Redesigning an antibody Fv against a WRKY domain

The target was a WRKY domain-containing protein from Mesangiospermae, and the site posed a mixed chemical problem. One part was a strand, Ile7 to Arg12, where greasy residues alternated with polar or basic ones and the backbone could pair with a binder loop. Beside it lay the loop residues Ser13, Ala14 and Val15, and across from it a C-terminal tail rich in leucine and proline, which offers broad greasy surface but few polar side chains. A binder therefore had to satisfy two arginines, Arg10 and Arg12, while also covering hydrophobic surface. Everything said here about structure or binding came out of computer prediction, not laboratory measurement. Residues are numbered sequentially along each chain shown.

Target sequence: MDPGHRISFRARSAVEVIDDGYKWRKYGKKSVKDSPNPRNYYRCSTEGCMVKKRVQRDCEDPSYVITTYDGVHNHLRPGVHLLPPP

Starting Fv, VH and VL: VH: QVQLQESGPGLVKPSETLSLTCTVSGYSISYGNYWGWIRQPPGKGLEWIGSILYDGDTNYNPSLKTRVTISVDTSKNQFSLKLSSVTAADTAVYYCARQHYFEFIDSGSTIVFLDIWGQGTMVTVSS VL: QSALTQPPSASGSPGQSVTISCTGTSSNIGRHNYVSWYQQHPGKAPKLMIYEKLFRPSGVPDRFSGSKSGNTASLTVSGLQAEDEADYYCSSHAGSGILVFGGGTKLTVL

Computed backbone of the complex, before any changes:
Amino acid sequence: MDPGHRISFRARSAVEVIDDGYKWRKYGKKSVKDSPNPRNYYRCSTEGCMVKKRVQRDCEDPSYVITTYDGVHNHLRPGVHLLPPP
Amino acid sequence: QVQLQESGPGLVKPSETLSLTCTVSGYSISYGNYWGWIRQPPGKGLEWIGSILYDGDTNYNPSLKTRVTISVDTSKNQFSLKLSSVTAADTAVYYCARQHYFEFIDSGSTIVFLDIWGQGTMVTVSS
Amino acid sequence: QSALTQPPSASGSPGQSVTISCTGTSSNIGRHNYVSWYQQHPGKAPKLMIYEKLFRPSGVPDRFSGSKSGNTASLTVSGLQAEDEADYYCSSHAGSGILVFGGGTKLTVL
């Protein structure tokens, strides 16, 4: 039984949204109870693609951004890859 | 669109300092990835020299660290390499590259890779 | 004096498969689960080919694939074509933000 694909990684970044070569539309922002850092929610802009992305600065080391992907893209990335999807 | 271009003198005398600059276009050097220097002696393999983050944080190849300084100038969208006390063994093609580092949360695994490279510049150390 | 060991050469005929190995230690490949691979044609800069179960960059043919077991990573090139003739380098994080390369493998298409 596959409950859905979810991968999380962190990377040091001055900007919160790391360029992964996909186009995203922001659809939410939530405060997180035990964190000074909000979580931002994105949906893939490609029609018919259901992949979602969540982005939040790491509460223990805010030089890191934590990115979580839910789902697998049903389309190719444009051009040459700039970053691997995790 | 993202392009990296190395520049600097192609000839350096022994015992002097090799100095190169990488100019980044189409991408802000202040994004959260690292910026790396790699070299390749003629007919030989790749050797990673070191990397720098936009805030000045550096990592150096231990075999070179006493002679290497990497710096960043965010206002010019450039980063630079200095290698002191050069000898003929430092003759190589020098590349700059965009370097990424990811830590996967669940597994603790890492990946480090260089996705965009400059075209390279030959530096000859000649007495 | 490469931190990662690759065979110096490999060869295959057009349409066949070849596998290039990259052997490290428990402190690099064996500890950090992902290895990156680079293709370099003569006179050109290396090109990233990342090949683990993780992903293959857009524009890289799916006949390039990677695998890893223990301290050894492998790049497999199937359906060999003339343009695959190049030098291939593996690379791994070696801890503390340090990156190491293999010594390179010259792939010849016969």
């Amino acid at each position: 039984m596959d409950p859905g694909h979810r991968i999380s990684f962190r990377a040091r970044s001055a900007v919160e949204v790391i360029d992964d070569g996909y186009k995203w539309r922001k659809y939410g922002k939530k405060s997180v109870k035990d964190s000074p850092n909000p979580r931002n929610y994105y949906r893939c802009s490609t029609e018919g693609c259901m992949v979602k992305k969540r982005v939040q600065r790491d509460c223990e080391d805010p030089s890191y951004v934590i990115t979580t992907y839910d789902g697998v893209h049903n389309h190719l990335r444009p051009g040459v890859h700039l970053l691997p999807p995790p | 669109q993202v392009q990296l271009q190395e520049s600097g003198p192609g000839l350096v005398k022994p015992s002097e300092t090799l100095s190169l600059t990488c100019t980044v276009s189409g991408y802000s050097i202040s994004y959260g990835n690292y910026w790396g220097w790699i070299r390749q002696p003629p007919g030989k393999g790749l050797e990673w020299i070191g990397s720098i983050l936009y805030d000045g944080d550096t990592n150096y190849n231990p075999s070179l660290k006493t002679r290497v300084t990497i710096s960043v100038d965010t206002s010019k969208n450039q980063f630079s390499l200095k290698l002191s006390s050069v000898t003929a063994a430092d003759t190589a093609v020098y590349y700059c590259a965009r370097q990424h580092y990811f830590e996967f949360i669940d597994s603790g695994s890492t990946i480090v890779f260089l996705d965009i490279w400059g075209q390279g510049t030959m530096v000859t150390v000649s007495s | 004096q490469s931190a990662l060991t690759q065979p110096p050469s490999a060869s295959g005929s057009p349409g066949q498969s070849v596998t290039i190995s990259c052997t490290g230690t428990s402190s690099n490949i064996g500890r950090h689960n992902y290895v990156s691979w680079y293709q370099q044609h003569p006179g050109k800069a290396p090109k990233l080919m990342i090949y683990e179960k993780l992903f293959r960059p857009s524009g890289v043919p799916d006949r390039f694939s990677g695998s890893k077991s223990g301290n050894t990573a492998s790049l497999t090139v199937s359906g060999l074509q003339a343009e695959d003739e190049a030098d291939y380098y593996c690379s791994s994080h070696a801890g503390s933000g340090i990156l190491v390369f293999g010594g390179g493998t010259k792939l010849t298409v016969l």

In the starting model, VH did most of the work. Asp55 and Asp57 in CDR-H2 formed salt bridges with target Arg12. In CDR-H3, Glu103 and Ile105 paired backbone to backbone with target Arg10 and Ser8, while Phe102 and Phe104 covered target Phe9 and its neighbours. VL reached the tail mainly through CDR-L2. This design was the first incumbent.

Step 1. The swap was tyrosine in place of Leu53 in CDR-H2 of VH. The leucine had lain against target Arg12 and made no polar contact. The modelled interaction got stronger, and the tyrosine was carried forward. Tyr53 kept the contact with Arg12, and its side chain added a hydrogen bond to the backbone of target Ser13. VH Tyr31 also gained a backbone pairing with target Ala14, while VL Phe55 lost its contact with target His81. The likely benefit was that tyrosine combines an aromatic face with a polar hydroxyl.

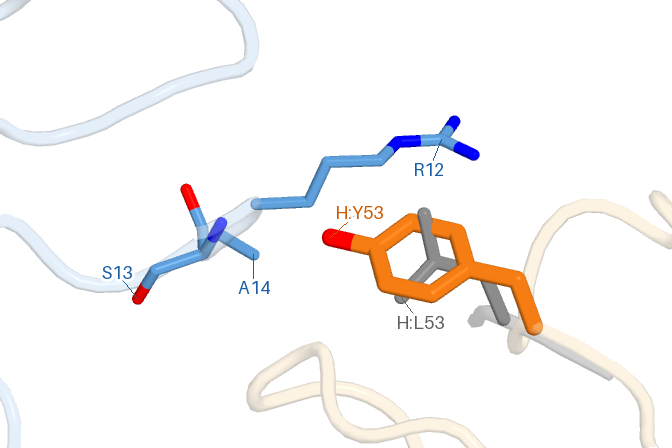
VH tyrosine in place of Leu53, old side chain gray and new one orange, with target Arg12, Ser13 and Ala14 in blue. Here and below, any dashes link polar atoms that lie close in one sampled model; only those that persist from model to model count as bonds in the text.

Step 2. Three VH swaps came together: phenylalanine in place of Tyr34, leucine in place of Tyr53, and leucine in place of Ile105. Tyr34, in CDR-H1, had hydrogen-bonded to target Arg12 and packed against it; Tyr53 had the contacts just described; Ile105, in CDR-H3, had paired with the backbone of target Ser8 and covered Ser8, Phe9 and Arg10. The result was a predicted loss, and the incumbent stayed. Phe34 made only slight contact with Arg12, Leu53 no longer bonded to Ser13, and Leu105 kept its old contacts while adding target Ile66. Two tyrosine hydroxyls had gone, which may have mattered, but the trio can't be separated.

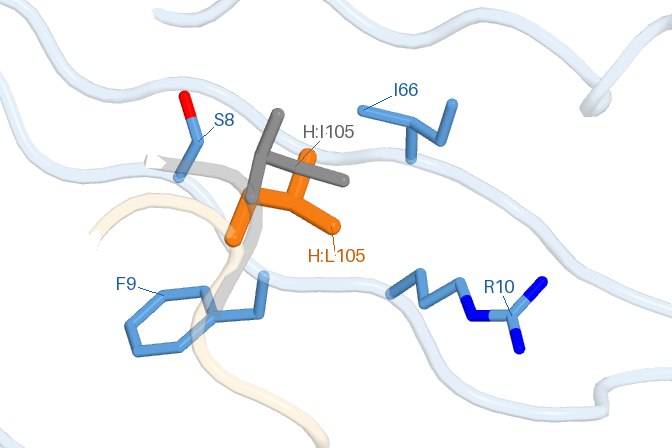
VH leucine in place of Ile105, shown with target Ser8, Phe9, Arg10 and Ile66.

Step 3. In VL, glutamine took the place of Tyr51, a framework residue beside CDR-L2. The tyrosine had rested on target Leu83 and Pro84, with its side chain hydrogen-bonded to the backbone of Pro84. The modelled interaction got weaker, so Tyr51 was retained. Gln51 held no lasting contact with the target, the whole binder moved in the model, and VH Phe102 let go of Pro84. Glutamine lacks the aromatic ring that suits a leucine and proline surface, a plausible reason for the loss.

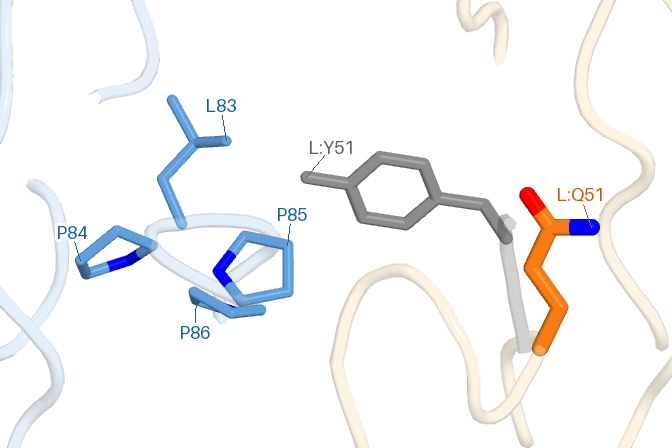
VL glutamine in place of Tyr51, shown with target Leu83, Pro84, Pro85 and Pro86.

Step 4. The next swap was tyrosine in place of VL Phe55, in CDR-L2. The phenylalanine had packed against target Leu83, Pro85 and Pro86. Predicted binding was essentially unchanged, and the incumbent was kept. Tyr55 touched Leu83, Pro84 and Pro85 instead, and VH Phe104 picked up Pro85. One aromatic ring had replaced another over much the same greasy patch, which probably explains the small effect.

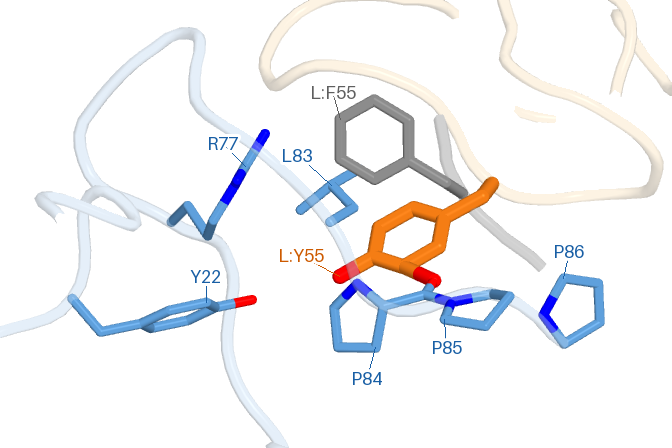
VL tyrosine in place of Phe55, shown with target Tyr22, Arg77, Leu83, Pro84, Pro85 and Pro86.

Step 5. Here aspartate replaced VH Tyr34, this time as a single swap. The tyrosine had both hydrogen-bonded to target Arg12 and packed on it. The outcome was a predicted loss, and Tyr34 remained. Asp34 did form a salt bridge with Arg12, but VH Asp55 lost the one it had. Several contacts appeared elsewhere: the backbone of VH Tyr31 bonded to target Ser13, His100 met Leu83, and Phe104 met Pro86. The new acid seems to have replaced an existing charge partner, not added one, at the cost of an aromatic ring.

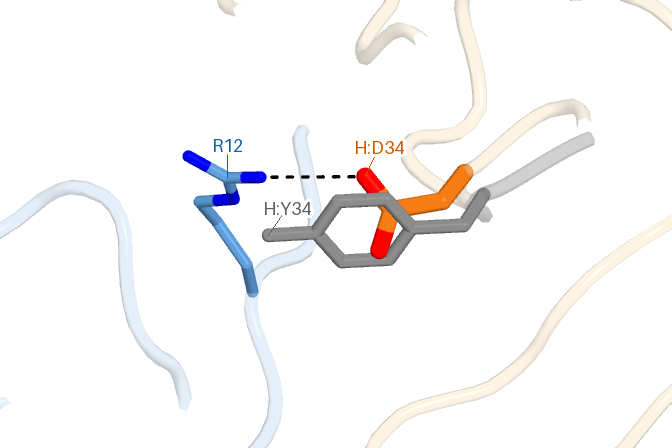
VH aspartate in place of Tyr34, shown with target Arg12.

Step 6. Glutamate was put in place of VH Tyr53, the residue that packed on target Arg12 and bonded through its side chain to the backbone of Ser13. The modelled interaction became much weaker, and the tyrosine stayed. Glu53 still lay against Arg12 and formed a salt bridge with it, yet the bond to the Ser13 backbone was gone and VH Tyr34 lost its hydrogen bond to Arg12. The backbone of VH Tyr31 gained a bond to Ser13. With Asp55 and Asp57 already nearby, a third acid probably brought more repulsion among the acids than benefit.

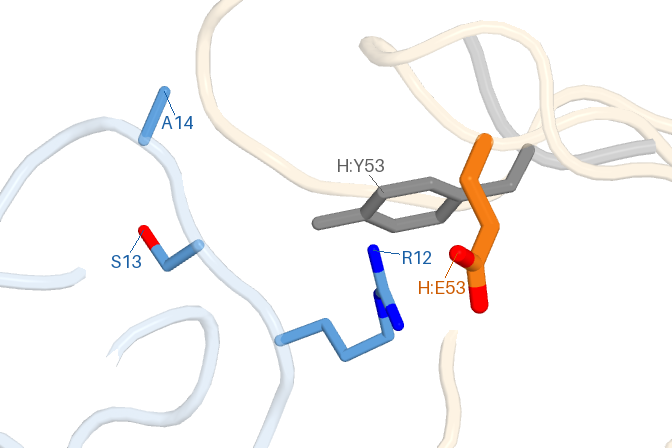
VH glutamate in place of Tyr53, shown with target Arg12, Ser13 and Ala14.

Step 7. The same residue, VH Tyr53, was exchanged for aspartate, again putting its contacts with target Arg12 and Ser13 at stake. This too gave a large predicted loss, and the incumbent was unchanged. The model did not settle on a reliable placement for the binder, so no new contacts can be read from it. Crowding of negative charge beside Asp55 and Asp57 is again a reasonable inference, though the structure can't confirm it.

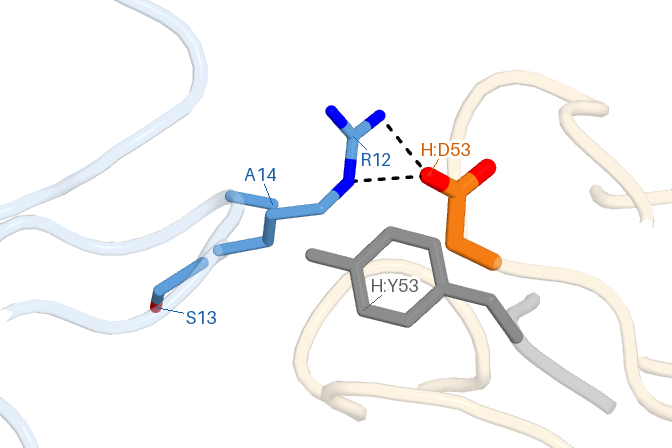
VH aspartate in place of Tyr53, shown with target Arg12, Ser13 and Ala14.

Step 8. Three VH swaps were made at once: methionine in place of Tyr27, tryptophan in place of Tyr53, and lysine in place of Tyr54. Tyr27 had no lasting target contact, Tyr53 served Arg12 and Ser13, and Tyr54 packed on target Ala14. Together they produced a large predicted loss, and none was kept. The binder shifted in the model. Trp53 spread over target Arg12, Ser13 and Ser63, Lys54 made no steady contact, and Met27 stayed idle. The backbone pairing of VH Tyr31 with Ala14 disappeared, while VH Tyr101 reached target Tyr64. Lysine adds positive charge near a basic site, which may have hurt, but no single swap can be blamed.

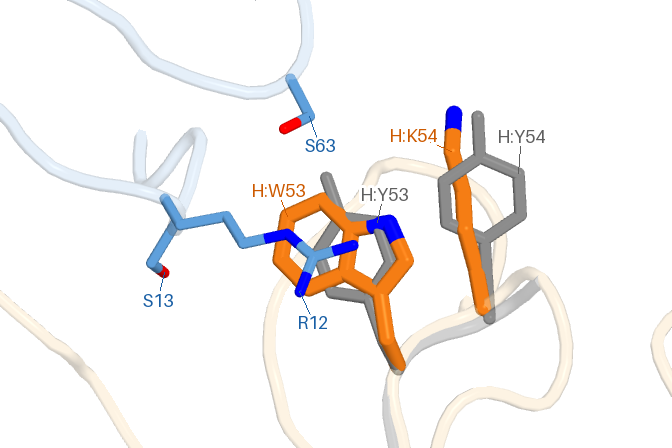
VH tryptophan in place of Tyr53 and lysine in place of Tyr54, shown with target Arg12, Ser13 and Ser63, the old binder laid onto the new pose.

Step 9. Methionine replaced VL Phe55, which in the incumbent covered target Leu83, Pro85 and Pro86. The predicted ranking barely moved, so the phenylalanine stayed. Met55 kept Pro85 and Pro86 but gave up Leu83. Methionine is also greasy, which fits the near-neutral result.

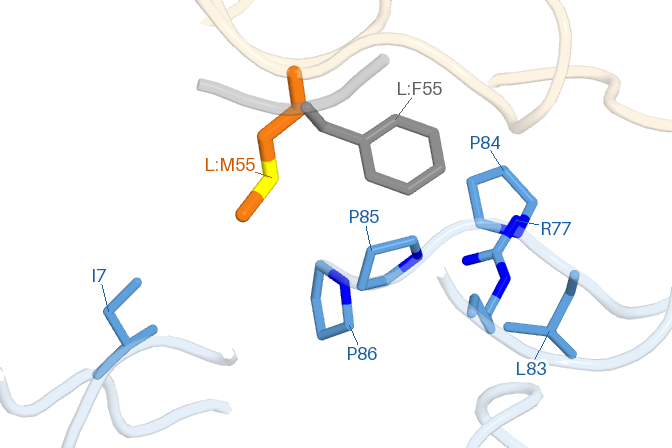
VL methionine in place of Phe55, shown with target Ile7, Arg77, Leu83, Pro84, Pro85 and Pro86.

Step 10. Glycine took the place of VH Tyr31 in CDR-H1. The tyrosine had paired backbone to backbone with target Ala14 and packed on Val15. The modelled interaction weakened, and Tyr31 was retained. Gly31 made only faint contact with Val15 and no longer paired with Ala14, although the side chain of VH Tyr53 gained a bond to the Ala14 backbone. Glycine has no side chain to cover the valine, the likeliest source of the loss.

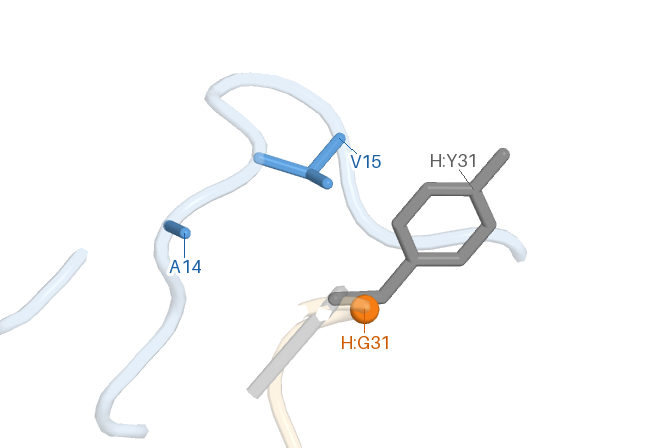
VH glycine in place of Tyr31, shown with target Ala14 and Val15.

Step 11. Tryptophan was placed at VH Asp57, one of the two CDR-H2 acids in salt bridges with target Arg12. Predicted binding fell, and the aspartate was kept. Trp57 scarcely met Arg12, and VH Tyr34 lost its hydrogen bond to the same arginine; VH Phe113 gained contact with target Leu82. A neutral ring can't replace the charge pairing, which probably outweighed the new greasy contact.

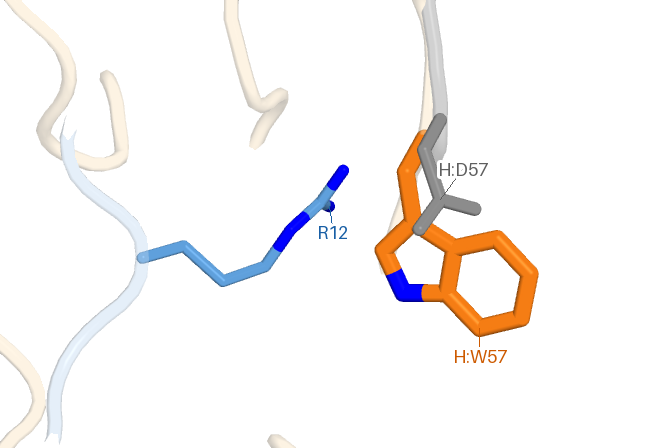
VH tryptophan in place of Asp57, shown with target Arg12.

Step 12. In CDR-H3, aspartate replaced VH Glu103. The glutamate had paired with the backbone of target Arg10, packed against its side chain and formed a salt bridge with it. This was a predicted loss, and the glutamate remained. Asp103 preserved the backbone pairing but neither of the other contacts. The charge was the same, so the shorter side chain is the likely culprit.

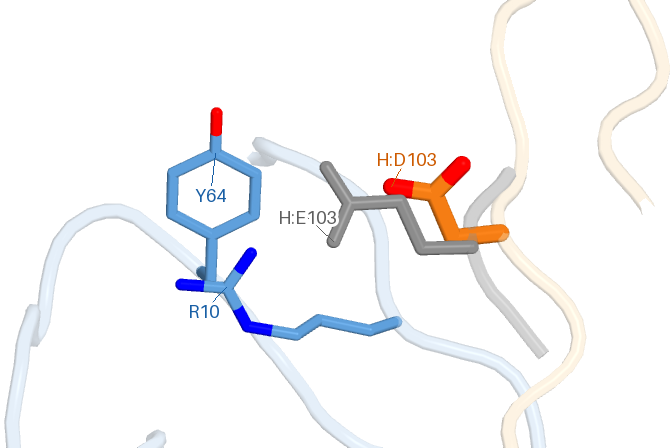
VH aspartate in place of Glu103, shown with target Arg10 and Tyr64.

Step 13. Glycine replaced VL Ser96 in CDR-L3, a residue with no steady contact with the target. The modelled interaction held level, and the incumbent stood. Gly96 made no steady contact either, which is consistent with a position that takes little part in the interface.

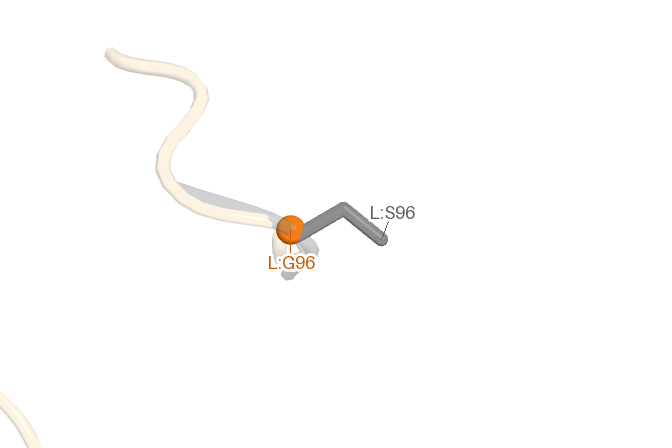
VL glycine in place of Ser96, with no target residue close enough to be drawn.

Step 14. Leucine was substituted for VH Phe102 in CDR-H3. The phenylalanine had covered target Phe9, Ala11 and Pro84. The outcome was a predicted gain, and leucine entered the new incumbent. Leu102 kept Phe9 and Pro84 but dropped Ala11. Fewer contacts alongside a better prediction is a puzzle the contacts do not resolve.

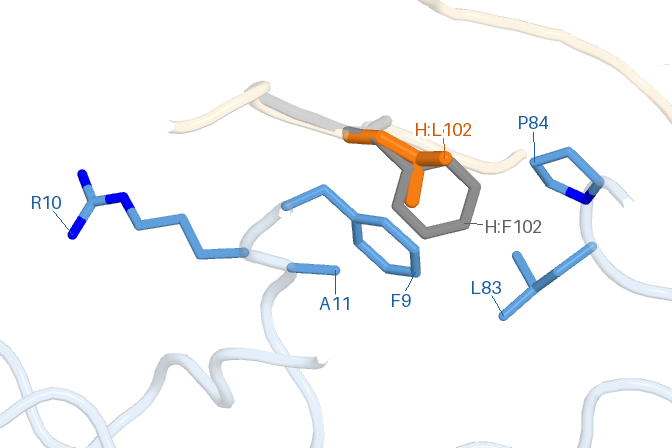
VH leucine in place of Phe102, shown with target Phe9, Arg10, Ala11, Leu83 and Pro84.

Step 15. Three swaps arrived together: glutamine in place of VH Arg98, glycine in place of VH Asp115, and glycine in place of VL Phe55. Arg98 and Asp115, both in CDR-H3, had packed on target Leu82, while Phe55 in this incumbent only grazed Ile7, Pro84 and Pro85. The modelled interaction improved again, and all three were carried forward. Gln98 still packed on Leu82, Gly115 had slight contact with target His81, and Gly55 had none that lasted. The neighbouring VL Leu54 now packed on Ile7. Removing two charged residues beside a leucine may have helped, but the swaps were never separated.

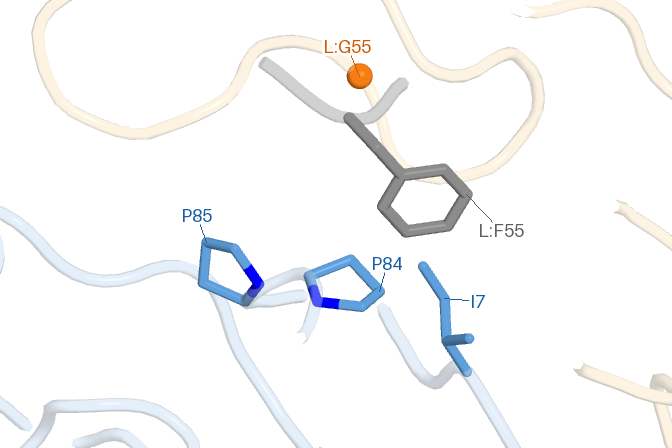
VL glycine in place of Phe55, shown with target Ile7, Pro84 and Pro85.

Step 16. Threonine replaced VH Ile105, which had paired with the backbone of target Ser8 and packed on Ser8, Phe9, Arg10 and Ile66. There was no meaningful predicted change, and isoleucine stayed. Thr105 kept the backbone pairing and added side-chain hydrogen bonds to Ser8, both to its backbone and to its side chain, but it no longer covered Arg10 or Ile66. Polar gains and greasy losses may have roughly cancelled.

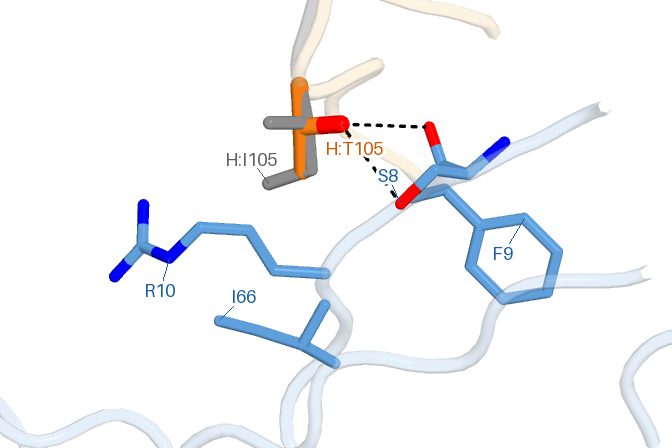
VH threonine in place of Ile105, shown with target Ser8, Phe9, Arg10 and Ile66.

The best design overall was therefore the incumbent set at step 15. It carried Tyr53, Gln98, Leu102 and Gly115 in VH and Gly55 in VL, and its predicted binding was far better than that of the starting Fv.

Final Fv, VH and VL: VH: QVQLQESGPGLVKPSETLSLTCTVSGYSISYGNYWGWIRQPPGKGLEWIGSIYYDGDTNYNPSLKTRVTISVDTSKNQFSLKLSSVTAADTAVYYCAQQHYLEFIDSGSTIVFLGIWGQGTMVTVSS VL: QSALTQPPSASGSPGQSVTISCTGTSSNIGRHNYVSWYQQHPGKAPKLMIYEKLGRPSGVPDRFSGSKSGNTASLTVSGLQAEDEADYYCSSHAGSGILVFGGGTKLTVL

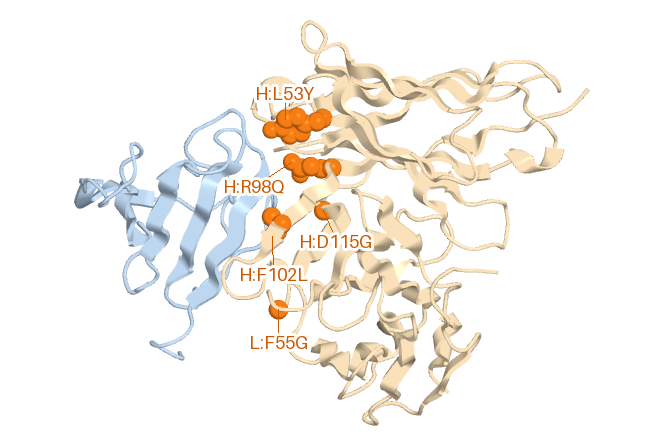
The whole final complex, target pale blue and binder pale orange, with the side chains that differ from the start as orange spheres.

What this target wanted, as far as the predictions show, was a binder that treated its two arginines differently. Around target Arg12, they favored a balance of aromatic and acidic residues: Tyr34 and Tyr53 beside Asp55 and Asp57, all in VH. Position 53 was the most telling. Tyrosine beat leucine when swapped alone, and either acid there brought a large loss, so more negative charge was not the answer. Tryptophan also fared badly, but only in company. At position 34 aspartate was worse than tyrosine, and at position 57 the acid was worth keeping. Target Arg10 favored glutamate at VH 103, with aspartate apparently too short.

Along the strand, VH 105 accepted isoleucine or threonine about equally, and VH 102 favored leucine over phenylalanine for reasons that remain unclear. VH Phe104 covered Ile7 and Phe9 but was never varied. VH Tyr31 was worth keeping beside Ala14 and Val15. Against the tail, the predictions favored an aromatic residue at VL 51, whereas VL 55 tolerated tyrosine or methionine, and even glycine within a successful trio. Glutamine at VH 98 and glycine at VH 115 belonged to that same trio, so their separate worth is unknown. The things to avoid were extra acids at VH 53, loss of the acid at VH 57, and loss of the aromatic side chains at VH 31 and VL 51.